A lone tryptophan sits on a strand of translation initiation factor 5A from Saccharolobus islandicus, in a site that mixes hydrophobic and charged side chains. This protein is the target of a 68-residue helical minibinder.

Target sequence: MSITYTTVGELKVGSYVVIDGEPCRVVEVTKAKTGKHGSAKANVVAIGVFSGAKKTLMAPVDQQVEVPIIEKHIGQIIADMGDKIQVMDLETYETFEIEKPTEDELASKIRPNAELEYWEIMGRRKIVRVK

Starting binder: METALQRAARRLLEILDRASDKSMEEIDAQVAAYSIVRKGGPYEEGVDEEALERWLEEVERRLERRLQ

The predicted pose of the binder on its target:
Amino acid sequence: MSITYTTVGELKVGSYVVIDGEPCRVVEVTKAKTGKHGSAKANVVAIGVFSGAKKTLMAPVDQQVEVPIIEKHIGQIIADMGDKIQVMDLETYETFEIEKPTEDELASKIRPNAELEYWEIMGRRKIVRVK
Amino acid sequence: METALQRAARRLLEILDRASDKSMEEIDAQVAAYSIVRKGGPYEEGVDEEALERWLEEVERRLERRLQ
Repeated sequence: MSITYTTVGELKVGSYVVIDGEPCRVVEVTKAKTGKHGSAKANVVAIGVFSGAKKTLMAPVDQQVEVPIIEKHIGQIIADMGDKIQVMDLETYETFEIEKPTEDELASKIRPNAELEYWEIMGRRKIVRVK
Repeated sequence: METALQRAARRLLEILDRASDKSMEEIDAQVAAYSIVRKGGPYEEGVDEEALERWLEEVERRLERRLQ
């Protein structure tokens, strides 16, 4: 199971939500009534976790939205392949290739046998820390 | 009247809103910067504003180096 559900009105800054099929992190929520007798609506601004793109969602507060399930993992770098690294998950022993992170703090620690933390979100992986 | 923290946050957002392939720290900083610029968000009092400003400036500096 890669997603769960909530309502737009439950979203807060820092929450995660799926917008346009991508997991996003909320940066802004603005709520307003539509007219004197209208139901509440929210304008949600969020950042795509993988794309980095700013996305918006405007919807009634009671509208259902998808929330991505974030799986946190520990892996070990077993090969440096230039633009990519090969990583083995230390719990499942699955191996995979992933692009090297470009942030200096992560990239400077990339080497064979280094351990890393990565997240798996809706079938995609993101390196969040290198030990 | 805009504080030094708000200026740092706005400056960082000009870069981060255009960047792709952001690290999780950069996304965290973007979340924080939006809260700072928008003022009146639900965030807690008692935040060490000088430490926060230094963090945002460090993220900006590392980001500029990475994007060059």

None of these binders has been made or assayed, so all structures and binding effects are predictions. Replacements are always in the binder, and each mutant is built from and compared with the parent sequence, meaning the best design so far.

Binder D28 forms a salt bridge with target R25, while binder Y34 rests on target V27 and hydrogen-bonds to target K54. Would one anticipate D28->N + Y34->Q to bind less well than the parent sequence?

Prediction: Yes, much weaker binding is anticipated, and no reliable pose emerges. Losing either the charge or the aromatic ring could be responsible.

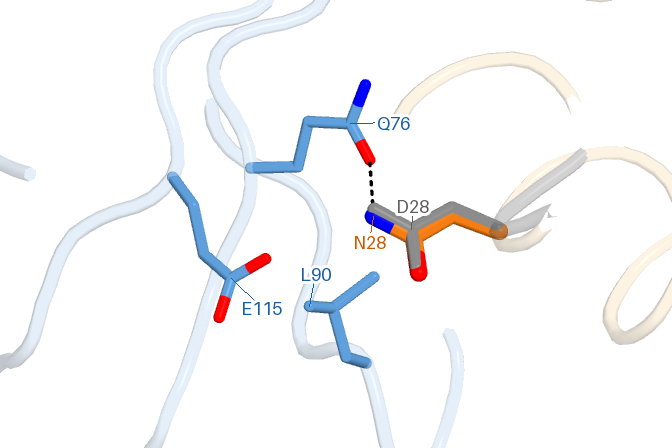
D28->N near target Q76, L90 and E115, parent overlaid, with the old side chain gray, the new one orange and target residues blue. Here and below, any dashes link polar atoms that lie close in one sampled model; the text counts only contacts that most of the models share.

Binder M24, in helix 2, lies against target W119, K126 and V128, and binder R66 against target T102 and E103. Should M24->P + R66->A be considered a gain-of-binding mutant?

Prediction: No, predicted binding falls sharply, and the binder's placement is uncertain. Both replacements remove packing surface and proline may distort the helix, but their effects cannot be separated.

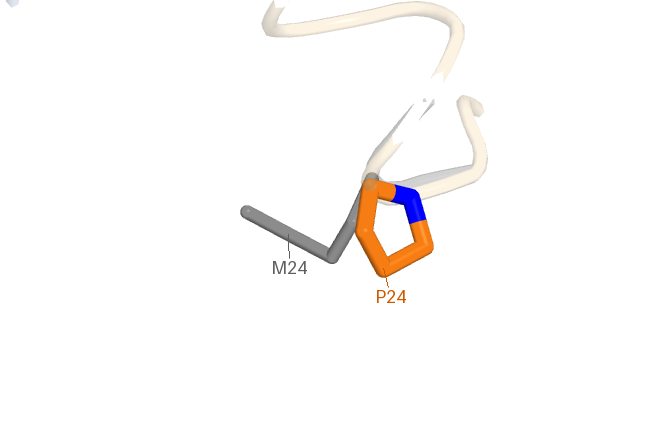
M24->P, parent overlaid, with no target residue close enough to draw.

Binder I27, in helix 2, nestles against target R25 and V49. Is I27->R a gain, a loss or a wash?

Prediction: A large loss, with no dependable pose. The position probably needs a hydrophobic side chain, and arginine would also bring like charge toward target R25.

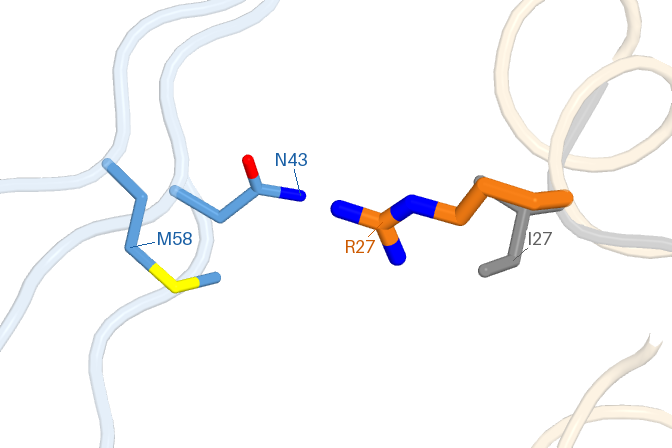
I27->R near target N43 and M58, parent overlaid.

Binder R38 lies along target E28 and forms a salt bridge with it. Were the binder to carry R38->H, how would it fare?

Prediction: Likely far worse than the parent sequence. The new contacts cannot be trusted, but histidine, shorter and mostly uncharged, plausibly supplies neither arginine's reach nor its attraction to glutamate.

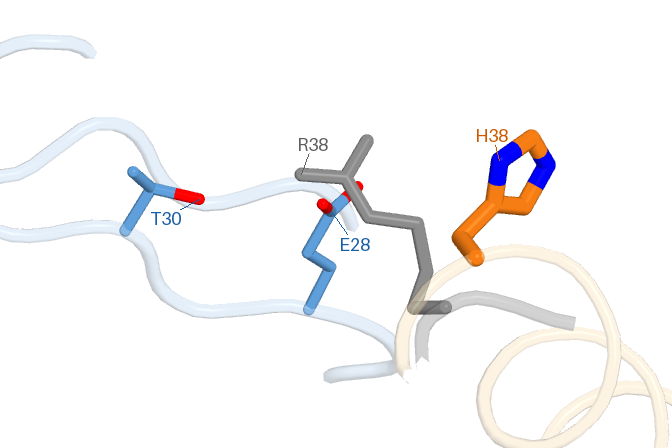
R38->H beside target E28 and T30.

Binder M24 meets the patch formed by target W119, K126 and V128. Is M24->W predicted to improve on the parent sequence?

Prediction: No, it is a long step backward, without a convincing pose. A bulky, rigid ring may fit this patch less readily than flexible methionine.

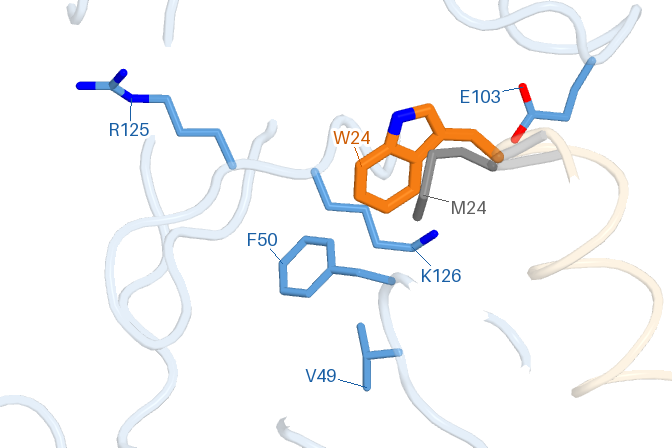
M24->W near target V49, F50, E103, R125 and K126, parent overlaid.

Binder loop residue D21 grazes target F50, S51 and T102, while binder I27 contacts target R25 and V49. Where does D21->W + I27->D belong: stronger binder, weaker binder or no change?

Prediction: A much weaker binder is expected, and its pose is unresolved. A charge again displaces the hydrophobic I27, a likely cause, although the tryptophan may contribute.

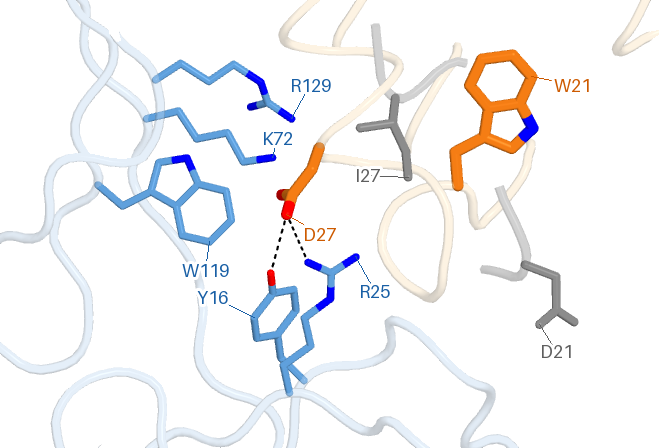
D21->W + I27->D with target Y16, R25, K72, W119 and R129, parent overlaid.

Binder S20, in a loop, only brushes target S51. Would one anticipate weaker binding from S20->N?

Prediction: No, comparable binding is anticipated, and the parent sequence stays. Asparagine brushes the same serine. Binder V31 leaves target V27, binder Y34 loses its hydrogen bond to target K54, and binder R38 its salt bridge to target E28. That bridge alone may therefore not explain the cost of R38->H.

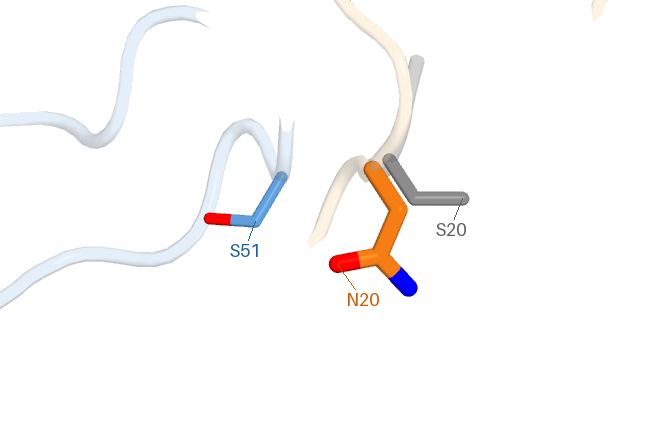
S20->N beside target S51.

Binder Q30, in helix 2, leans on target I47, while binder E53, in helix 3, has no lasting target contact. Should Q30->Y + E53->R be considered a gain-of-binding mutant?

Prediction: Yes, it gains greatly in predicted binding and becomes the parent sequence. Binder Y30 covers target V27 and I47 and hydrogen-bonds to target K54, while binder Y34 gives up its bond to that lysine and settles against target E28. A broad ring on hydrophobic strand residues is a plausible explanation, but neither replacement is tried alone.

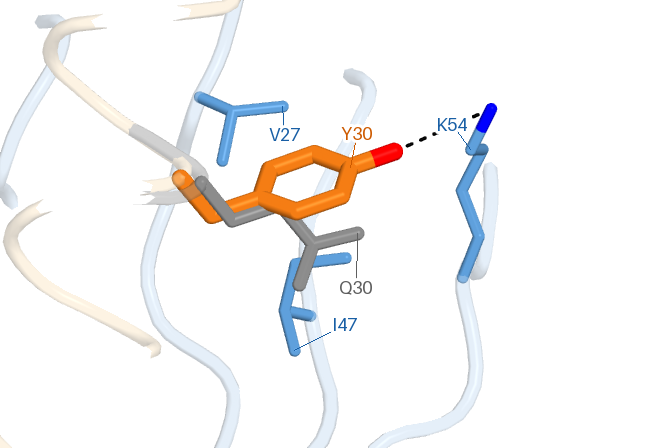
Q30->Y with target V27, I47 and K54.

Binder R65, in helix 3, forms a salt bridge with target D104. A quick check on R65->N: gain, loss or wash?

Prediction: A wash, so arginine stays. Asparagine scarcely reaches target D104, and binder E25 now sits near the like-charged target E105. The bridge appears dispensable.

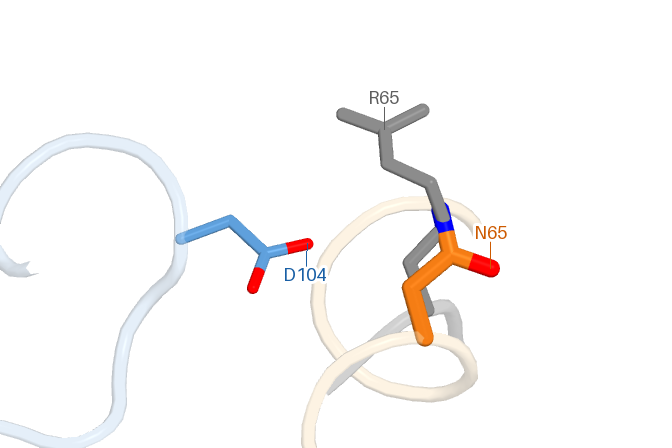
R65->N beside target D104.

Binder I27 sits against target R25 and V49. How would a mutant carrying I27->S fare relative to the parent sequence?

Prediction: Likely far worse, with no trustworthy pose. Serine is small and uncharged, so the fault it shares with arginine and aspartate here is probably lost hydrophobic packing.

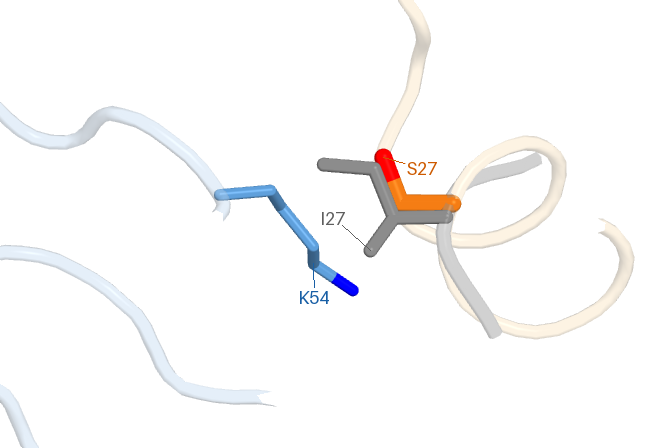
I27->S near target K54, parent overlaid.

Binder I15, in helix 1, makes no consistent contact with the target. Is I15->L predicted to be an improvement?

Prediction: Yes, an improvement, and it is carried forward. Leucine makes no consistent contact either, so the interface does not explain the gain. Its greater preference for helices might help the fold.

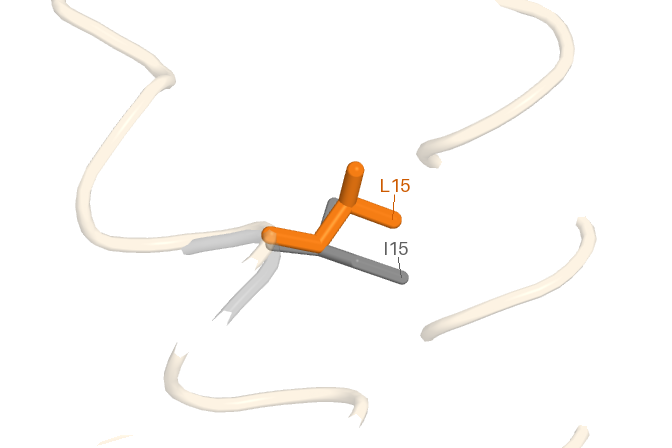
I15->L, with no target residue within drawing range.

Binder S20 skims target S51 and G52, and binder V31 lightly touches target V13, R25, V26 and V27. Which bin suits S20->Y + V31->I: stronger, weaker or no change?

Prediction: Weaker, as modelled. The tyrosine only skims the same residues, while isoleucine presses on target R25 and V27. Binder I27 trades target V49 for I47, binder S23 leaves target E103, and binder D21 gains a salt bridge to target K126. Extra bulk at either position may shift the neighbouring packing.

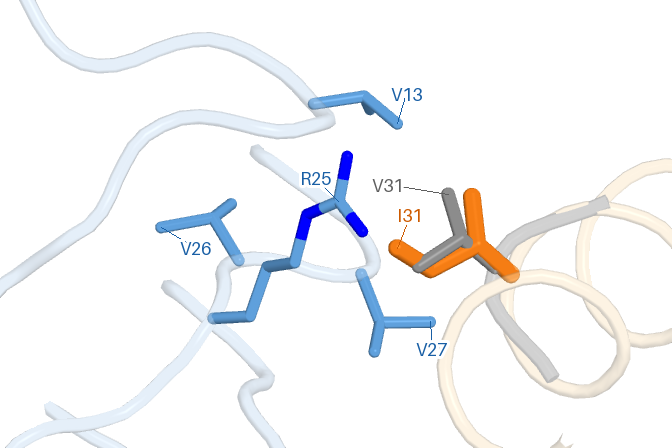
V31->I with target V13, R25, V26 and V27.

Neither L15 nor R53 of the binder steadily touches the target. Would one anticipate L15->F + R53->E to bind less well than the parent sequence?

Prediction: Yes, weaker binding is anticipated. Neither new residue engages the target, though binder D21 gains a salt bridge to target K126 and binder R38 packs against target E28. These contacts leave the loss unexplained; crowding within the fold or the charge reversal might matter.

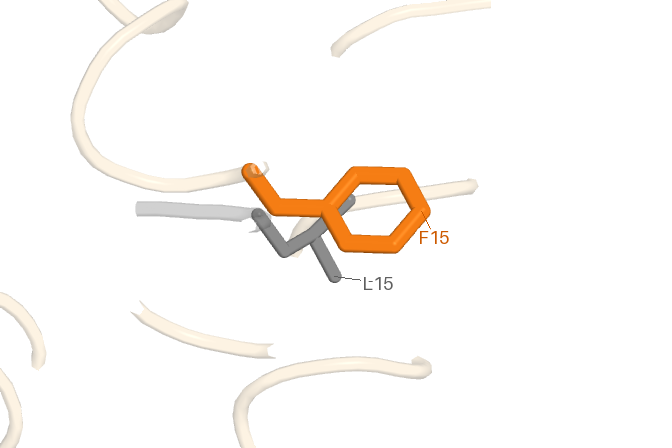
L15->F, with no target residue near enough to show.

Binder D21 grazes target F50, and binder K39, in helix 2, grazes target E28. Does D21->I + K39->R count as a gain-of-binding mutant?

Prediction: No, the computed effect is neutral, and neither replacement is kept. Isoleucine just reaches target F50 and S51, arginine just reaches target V29, and binder M24 loses target V128. Both positions seem peripheral.

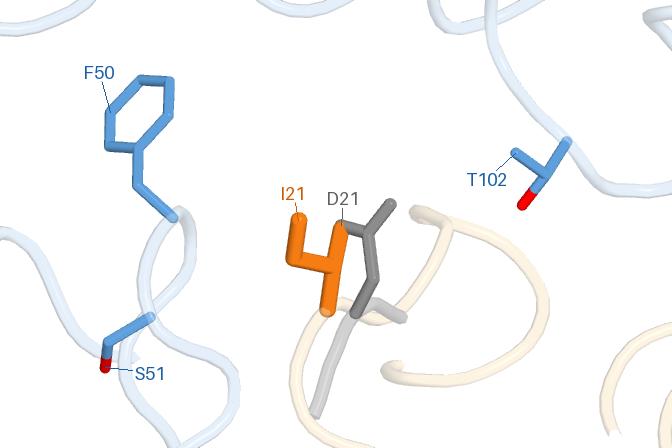
D21->I with target F50, S51 and T102.

Binder L56, in helix 3, has no regular partner on the target. Is L56->F a gain, a loss or a wash?

Prediction: A wash, and leucine remains. Phenylalanine finds no partner either, which may be why it matters little, although binder Y34 gains a hydrogen bond to target E28.

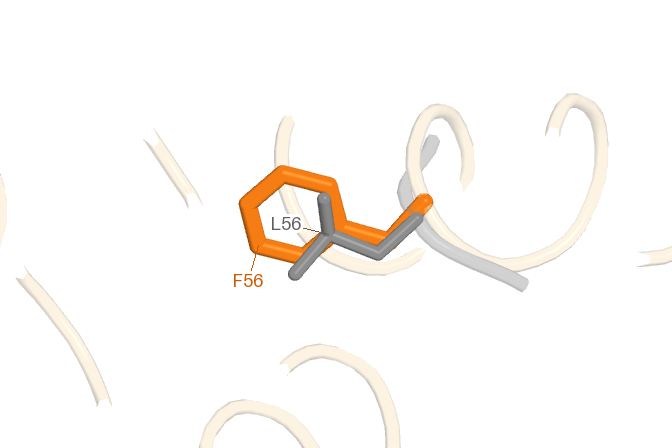
L56->F, with no target residue close enough to draw.

Binder T3, in a loop, lacks steady target contact, whereas binder R65 pairs with target D104. Were the binder to carry T3->S + R65->E, how would it fare?

Prediction: Likely worse than the parent sequence. Serine stays unengaged, and glutamate puts negative charge beside target D104. Binder Y34 gains a hydrogen bond to target E28, and binder R38 packs there too. Since neutral asparagine is tolerated at binder position 65, repulsion is a likelier cause than the missing bridge, though T3->S cannot be excluded.

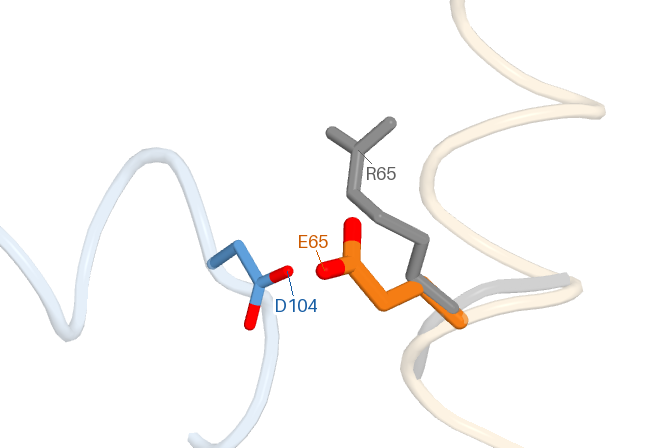
R65->E beside target D104.

Binder G41 lies in a loop without persistent target contact. Is G41->K predicted to improve on the parent sequence?

Prediction: Yes, and this mutant becomes the parent sequence. Lysine has no persistent contact either, but binder V31 now rests on target R25. Any benefit is presumably indirect, perhaps through a less flexible loop or altered overall charge.

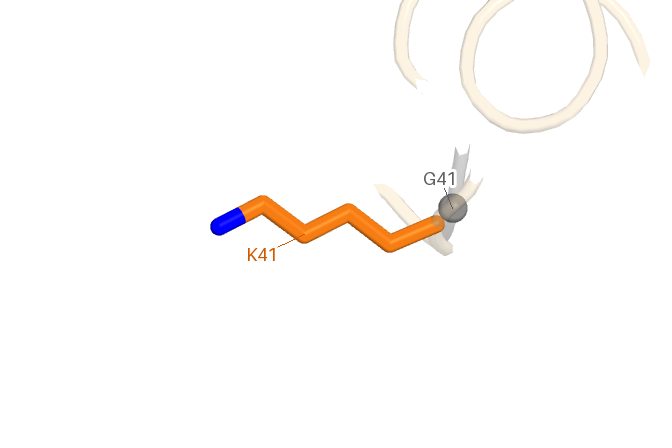
G41->K, with no target residue within drawing range.

In this parent sequence, binder M24 still contacts target W119, K126 and V128. Where does M24->W belong here: stronger binder, weaker binder or no change?

Prediction: A weaker binder is expected, so methionine stays. Tryptophan keeps those partners and adds target Y16, V49 and I121. Binder D17 gains a salt bridge to target K54, while binder R62 packs against target E105 and binder E58 brings like charge near it. Tryptophan is disfavored in both backgrounds, suggesting that its bulk disturbs the fit even when it touches more.

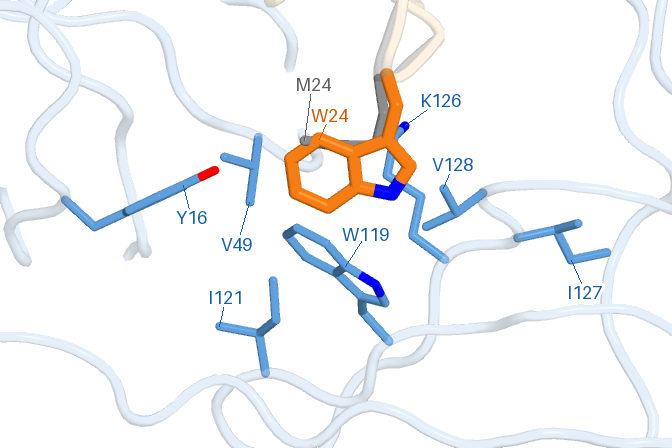
M24->W with target Y16, V49, W119, I121, K126 and V128.

The best design carries I15->L + Q30->Y + G41->K + E53->R. It is predicted to bind far better than the starting binder, with a confidently modelled interface.

Final binder: METALQRAARRLLELLDRASDKSMEEIDAYVAAYSIVRKGKPYEEGVDEEALRRWLEEVERRLERRLQ

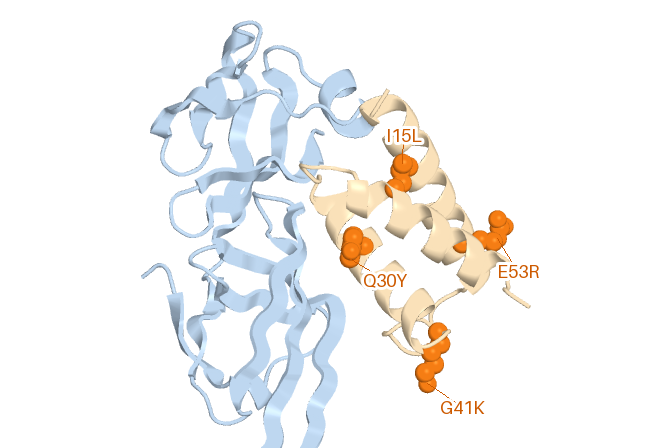
The final complex, target pale blue and binder pale orange, with side chains that differ from the start as orange spheres.

The predictions favor an interface carried by binder helix 2, with flexible, hydrophobic M24 on target W119, K126 and V128, and hydrophobic I27 on target R25 and V49. Further along, they favor aromatic Y30 on target V27 and I47, compact V31 on target R25 and V27, and aromatic Y34 on target V27 and E28, although these three are only varied alongside other positions. Opposite charges pair binder D28 with target R25 and binder R38 with target E28.

Around that helix, binder K22 hydrogen-bonds to target G52 and K126, and binder R66 rests on target T102 and E103. Away from the interface, the predictions favor binder L15 and K41, and possibly R53. They argue against polar or charged side chains at binder position 27, tryptophan at 24 and histidine at 38, and, less certainly, against proline at 24 and an acidic residue at 65.